# Side-chain replacements in a minibinder against flavodoxin

Target, flavodoxin: MKTLVTYMSQTGNTKKIAEAIYGELEGEKDIKPITEVKDLQGYDLAFIGFPIMQFDIPPVVKDFVSANTSGKKIAIFMTHAVPEGFEAIHSWTGSYEQAAAGADILGKFDCQGELAQPIIDMLLKADDPQMKAFGEMGPSTKGQPDESRVQKAKAFAKEVQAKV

Starting binder: MKTYRIRMSREERRFFLEQAQSGDPEARRLFGSAVQRALDEGSDEVVIPDIDERDARAMIMSLAIAQ

Predicted starting complex, target first:
Amino acid sequence: MKTLVTYMSQTGNTKKIAEAIYGELEGEKDIKPITEVKDLQGYDLAFIGFPIMQFDIPPVVKDFVSANTSGKKIAIFMTHAVPEGFEAIHSWTGSYEQAAAGADILGKFDCQGELAQPIIDMLLKADDPQMKAFGEMGPSTKGQPDESRVQKAKAFAKEVQAKV
Amino acid sequence: MKTYRIRMSREERRFFLEQAQSGDPEARRLFGSAVQRALDEGSDEVVIPDIDERDARAMIMSLAIAQ
């Protein structure tokens, strides 16, 4: 068995989880940014990670998934700046499943990441109450994904790998 | 028609420009262009054209969520 961990990460949260998954996996394994992966030839399992988006899949992820995951066993991991258990997150993942419609999706994982300080600063200055409230929540995300989230990602890696 | 205005420091404008370029869904294109114009002009006010307040809020919140 050979496993790939691949990811898109803008602010480091998704990369941190990718590294935790990679470190937990047994057997032959690779970890690469998604832009360095041409296809899934030679891999029996791929973990594909990216930050959650509300309206669409990040284009580089959508292109990769659409082109490469048909007939493959994959798992999806995602990071976001909202509190975990926020119900709307589940409605945001449907477009990812559609792009991967030909794949065998063995599991999905999400966790909170740290909200970047420039985003917090901008939200707190906005006249919009919803933006201000999100900015006020922002400091509570400092240090995320924390050790607890890292351990959950490692458990996810074991669970998914056991299904192959 | 409608425009949305939001204040950003130079550092915030640079950060958001990078975000708009690297994972850019089509909805973020207007935002990235507006941030670039504010940087070029040395303005701390980002002006997003042709967008109402609801749509601008949703776009900015989507960027904030995607961490």

Every structure and binding outcome described here is computed, and none is measured.

## Round 1: Q19->L + A58->R + S62->G

Our model suggests that Q19->L + A58->R + S62->G greatly enhances recognition of the target. In the binder's first helix, L19 gives up glutamine's hydrogen bond to target Q10 but stays against it and reaches the nonpolar I119. In the third helix, R58 meets target F55, and G62 forms a backbone-to-backbone hydrogen bond with target Q54. Any of these could contribute, and the variant becomes the incumbent.

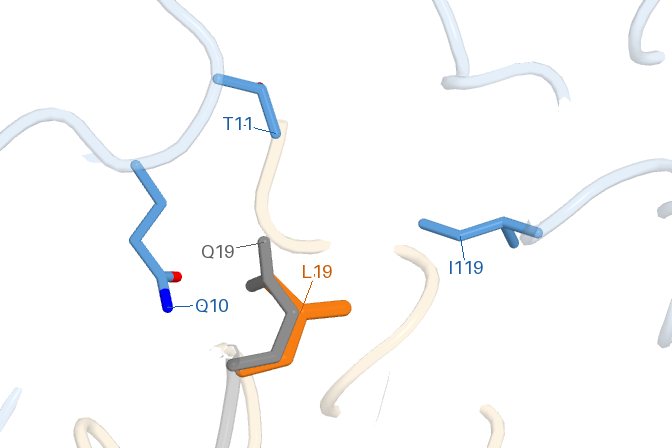
Q19->L beside target Q10, T11 and I119, with the old side chain gray, the new one orange and target residues blue. In every panel, a dashed line is a polar contact in that particular model; a bond that most other predictions lack is treated as absent in the text.

## Round 2: F15->A + G62->S + Q67->A

This variant looks like a much worse binder than the incumbent in the predictions. Removing the ring at binder position 15 loses target T11 and A116, and S62 lacks glycine's backbone bond to target Q54. At the binder's C-terminus, A67 drops the hydrogen bond to target T11 but gains H80 and G113. The replacements cannot be judged separately here.

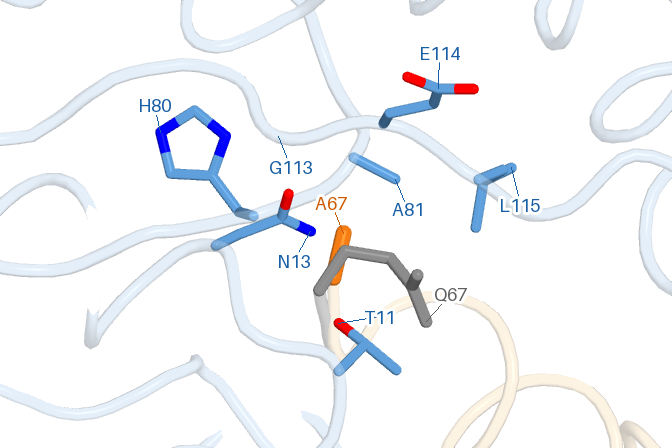
Q67->A among target T11, N13, H80, A81 and G113.

## Round 3: M59->I + G62->N + Q67->N

Our calculations indicate that these replacements strongly disfavor complex formation. Binder N67, shorter than glutamine, keeps a backbone bond to target N13 but loses T79, A81, E114 and L115. N62 still bonds to the backbone of target Q54, while I59 makes no lasting contact. The poorer fit at the terminus is one plausible cause.

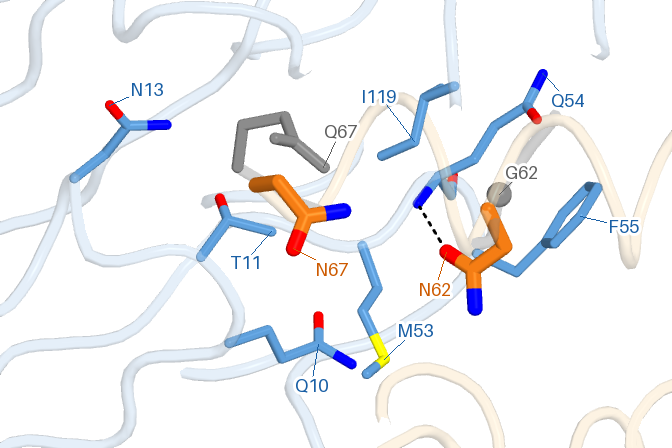
Q67->N + G62->N with target T11, N13, M53 and Q54.

## Round 4: E12->Q + R57->L + R58->L

The model suggests that this combination severely hinders recognition, and it cannot place the binder reliably. In the incumbent, E12 forms a salt bridge with target K125, R57 lies along target D128, Q130 and M131, and R58 touches target F55. Removing these charges may cost polar pairing, but there are no dependable new contacts to examine.

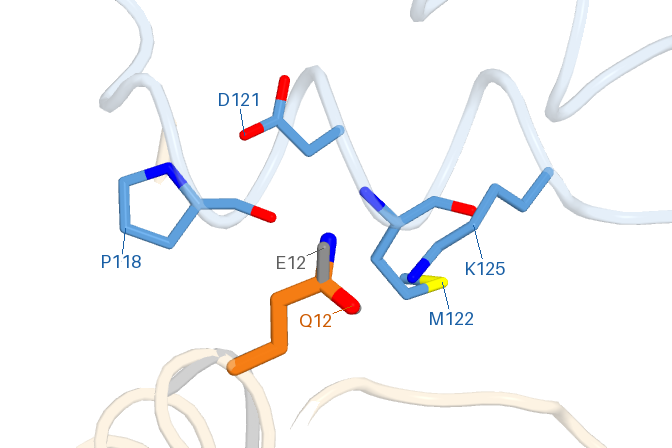
E12->Q, laid onto the earlier design's pose, near target P118, D121, M122 and K125.

## Round 5: Q67->A

The Q67->A variant is predicted to be a much better binder, and it becomes the incumbent. Alanine gives up glutamine's bonds to target T11, N13 and A116, keeps its backbone bond to T79, and settles against H80, A81 and G113. A methyl group apparently suits this spot better than a long amide that must be immobilized and stripped of water. The loss in round 2 therefore points to F15->A, G62->S or both.

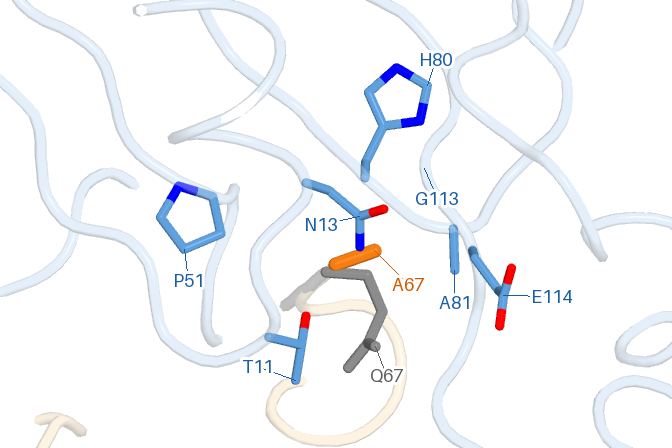
Q67->A with target T11, N13, H80, A81 and G113.

## Round 6: S22->A + R57->Q + M61->L

Our calculations indicate that this set is roughly neutral toward complex formation, so the incumbent stays. Binder A22 loses serine's hydrogen bond to target Q10, and Q57 loses the salt bridge to target D128. L61 keeps target M131 and F134 and adds F55 and Q130. Broader nonpolar packing may offset the missing polar bonds.

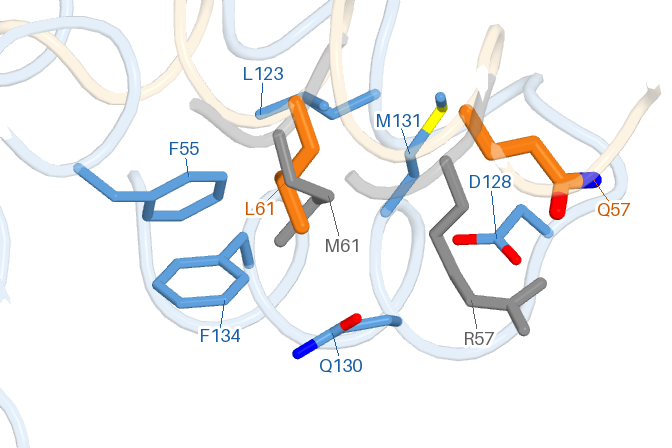
M61->L + R57->Q near target F55, D128, Q130, M131 and F134.

## Round 7: Y4->S + A66->W + A67->E

Our model suggests that these replacements greatly hinder recognition, leaving no trustworthy arrangement of the complex. Binder Y4 only grazes target D128 and M131. A66 sits loosely among target Q10, P51, I52, M53, L115 and I119, where tryptophan may be too large. Glutamate would also bring length and charge to the spot that A67 occupies.

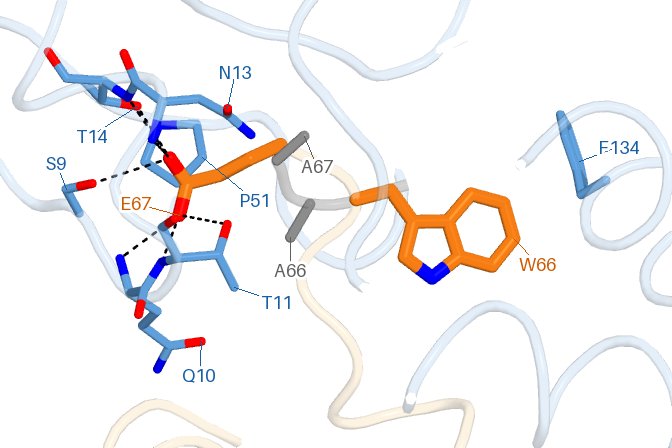
A67->E + A66->W near target Q10, T11, N13 and P51.

## Round 8: S22->Q + R57->N + G62->S

In the predictions, this variant looks like a far worse binder than the incumbent, and its placement is uncertain. The replacements alter binder residues that bond to target Q10 (S22), D128 (R57) and the Q54 backbone (G62). Asparagine lacks arginine's reach and charge, and the other positions gain bulk, but the cause remains unresolved.

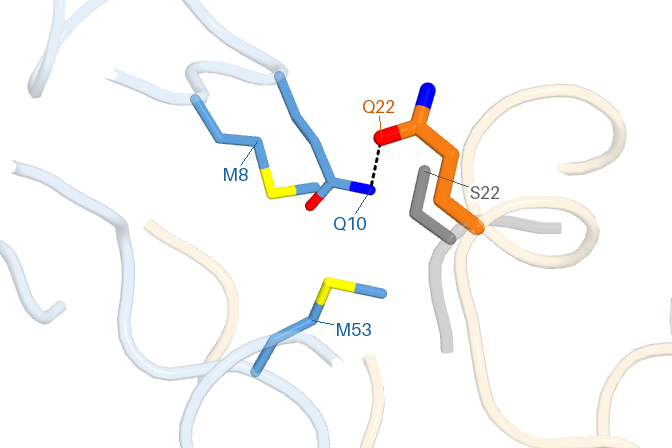
S22->Q beside target M8, Q10 and M53.

## Round 9: S22->A + A27->L + A67->M

Our calculations indicate that this combination strongly disfavors complex formation. Binder A22 keeps target M53 without bonding to Q10, and L27, in the second helix, gains target Q54. M67 trades target H80 and G113 for E114 and L115, much like the earlier glutamine, while binder L19 loses target I119. A long terminal side chain may shift the binder unfavorably.

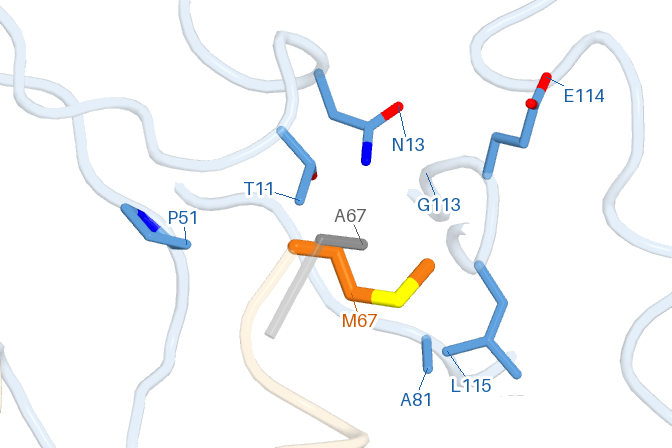
A67->M among target A81, G113, E114 and L115.

## Round 10: R58->Q + G62->S + I65->L

The model suggests that these third-helix replacements greatly weaken recognition. Binder Q58 scarcely reaches target F55. L65 keeps target F55 and F134 but loses W92 and the backbone bond to A81. S62 retains the backbone bond to target Q54, so serine does not always break it, although its extra bulk may disturb the neighboring contacts.

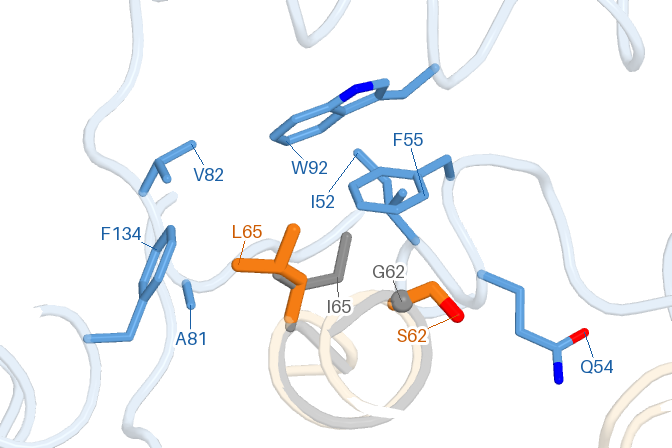
I65->L + G62->S with target Q54, F55, A81, W92 and F134.

## Round 11: L19->N

The L19->N variant is predicted to be a much worse binder than the incumbent. Binder N19 makes a backbone hydrogen bond to target Q10 but loses leucine's contact with I119. This first-helix position appears to need a nonpolar side chain able to cover I119, which also suggests that Q19->L contributed in round 1.

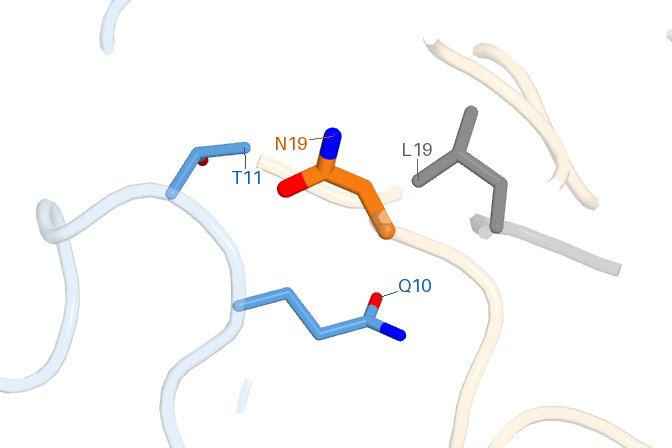
L19->N near target Q10 and T11, with the old binder laid onto the new pose.

## Round 12: I6->V + R57->N + I65->L

Our calculations indicate that this set strongly disfavors complex formation. In the binder's first strand, V6 keeps target M122 but loses M131. N57 retains only target M131, without the D128 salt bridge, and L65 retains only target F134. Coverage of the target thins at every replaced position, which probably adds up.

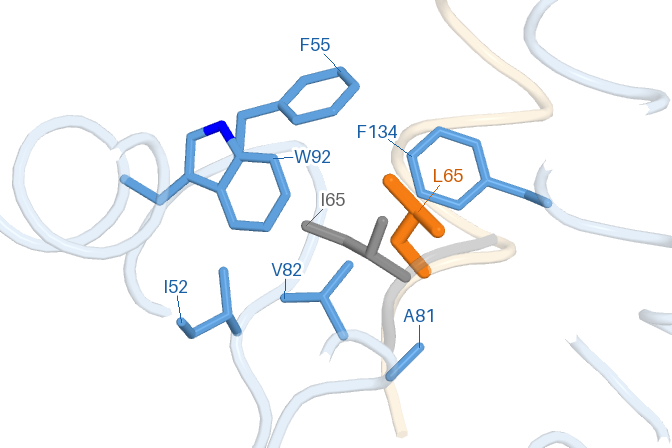
I65->L near target F55, A81, W92 and F134.

## Round 13: E12->R + S22->Y + A67->V

Our model suggests that these replacements severely hinder recognition. Binder R12 loses the salt bridge to target K125 and the contacts with D121 and M122. Y22 spreads over target M8, Q10 and M53, and V67 adds target E114 and L115, but binder I65 loses its backbone bond to target A81. The charge reversal and the added bulk are both suspects.

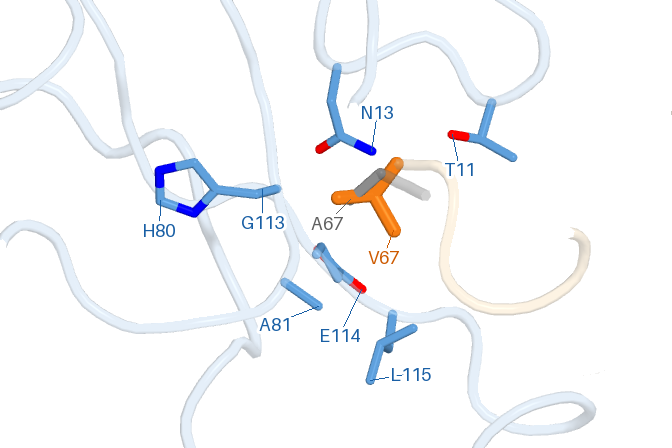
A67->V among target H80, A81, G113, E114 and L115.

## Round 14: S22->P

The S22->P variant looks like a worse binder than the incumbent in the model. Binder P22 touches target M8 but loses M53 and the hydrogen bond to Q10. Alanine lacked that bond in the neutral round 6, so the lost M53 contact or proline's constraint on the first helix seems the likelier explanation.

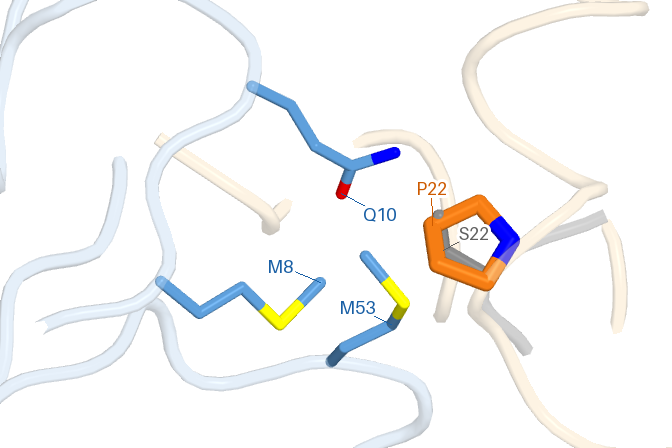
S22->P beside target M8, Q10 and M53.

## Round 15: R7->L

Our calculations indicate that R7->L is about neutral toward complex formation, and it is not kept. Binder R7, in the first strand, donates a hydrogen bond to the backbone of target K125, whereas leucine only brushes M122 and K125. That bond seems to be worth little, perhaps because water can replace it.

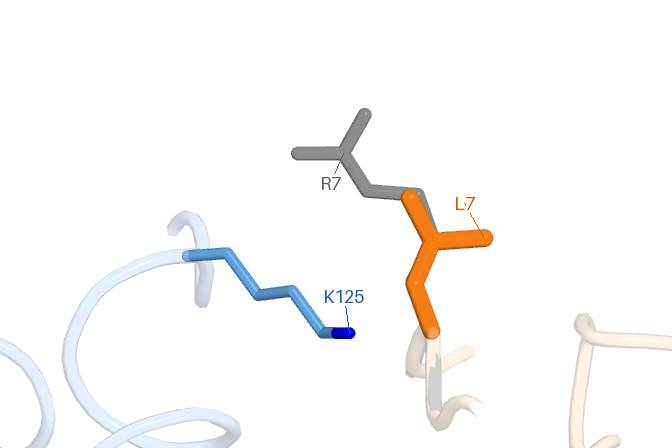
R7->L next to target K125.

## Round 16: I65->L

The model suggests that I65->L leaves recognition essentially unchanged, and the incumbent stays. Like isoleucine, binder L65 lies against target F55, W92 and F134, although the backbone bond to A81 disappears. This aromatic patch seems to accept either isomer, so I65->L alone does not explain rounds 10 and 12.

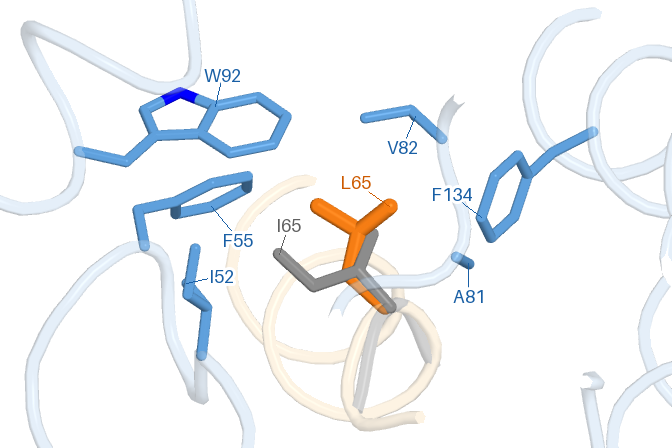
I65->L against target F55, W92 and F134.

## Round 17: S22->A + M61->L + I65->L

This variant is predicted to be a better binder, and it becomes the incumbent. Binder A22 keeps target M53, and L61 adds target Q130 to M131 and F134. L65 holds target F134 while exchanging F55 and W92 for contacts with A81 and L115. The leucines, a helical turn apart, may fit best together. Alternatively, S22->A + M61->L may offer a gain that R57->Q masked in round 6.

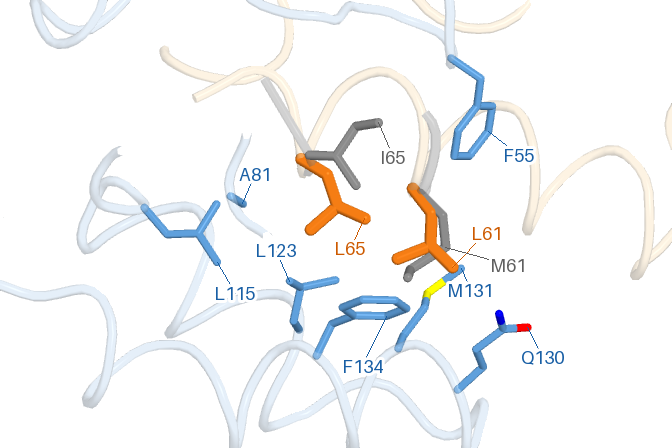
I65->L + M61->L with target A81, L115, Q130, M131 and F134.

## Round 18: I6->K

Our calculations indicate that I6->K disfavors complex formation. Binder K6 still touches target M122 but no longer M131, which binder Y4 also loses. A charged, flexible side chain is probably a poorer partner than isoleucine for these methionines.

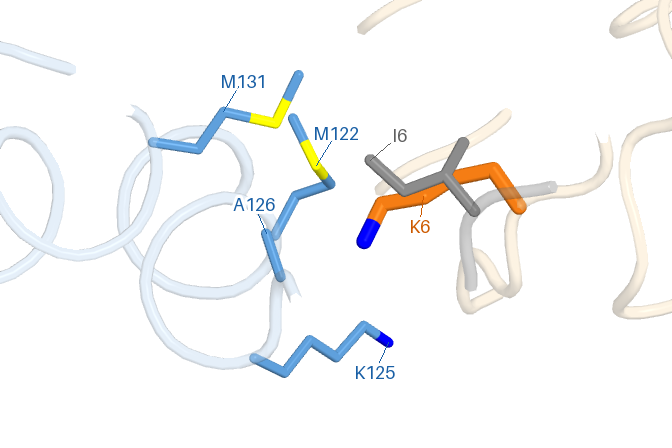
I6->K near target M122, K125, A126 and M131.

## Round 19: M8->A + D24->M + G62->F

Our model suggests that this combination greatly hinders recognition, and it yields no reliable complex. In the incumbent, binder M8 covers target M122, while D24 and G62 both hydrogen-bond to target Q54. Methionine cannot reproduce aspartate's side-chain bond, and phenylalanine may crowd the close approach of the backbones, but neither effect is isolated.

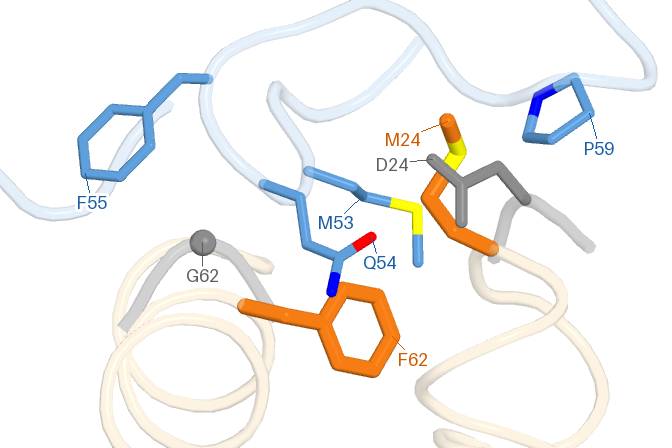
D24->M + G62->F near target M53, Q54, F55 and P59.

## The final design

The best design overall comes from round 17. It carries Q19->L + S22->A + A58->R + M61->L + S62->G + I65->L + Q67->A and is predicted to bind far better than the starting design, with a confidently modelled interface.

Final binder: MKTYRIRMSREERRFFLELAQAGDPEARRLFGSAVQRALDEGSDEVVIPDIDERDARRMILGLALAA

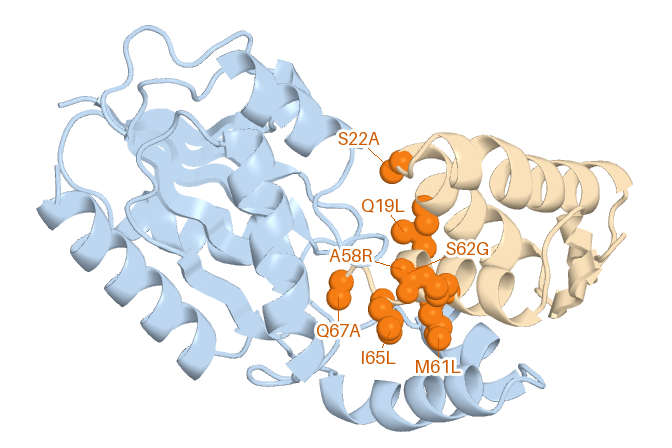
The whole final complex, with the target pale blue, the binder pale orange and the side chains that differ from the start as orange spheres.

## What flavodoxin wants from a binder

The predictions favor nonpolar cover of the target's helical surface. Binder F15, F16 and L19 gather around target I119, while I6 and M8 meet target M122. L61 and L65 share target F134, with I60 and L61 against M131. Single replacements support leucine over asparagine at binder position 19 and isoleucine over lysine at 6. Position 65 tolerates isoleucine or leucine, whereas R7 seems dispensable.

Against the target's loops, the predictions favor small side chains. The clearest case is binder A67, beside target H80, A81 and G113, with its backbone bonded to T79. Binder G62 at target Q54 and A22 at target M53 fit the same pattern, although neither was introduced alone.

The favored design also keeps polar pairs: binder E12 with target K125, R57 with target D128, and D24 with target Q54. Their individual worth is uncertain. The predictions argue against proline at binder position 22 and polar replacements at 6 or 19. Less conclusively, they also argue against enlarging 62, 66 or 67, trimming F15, or removing the charges at 12, 57 and 58 together.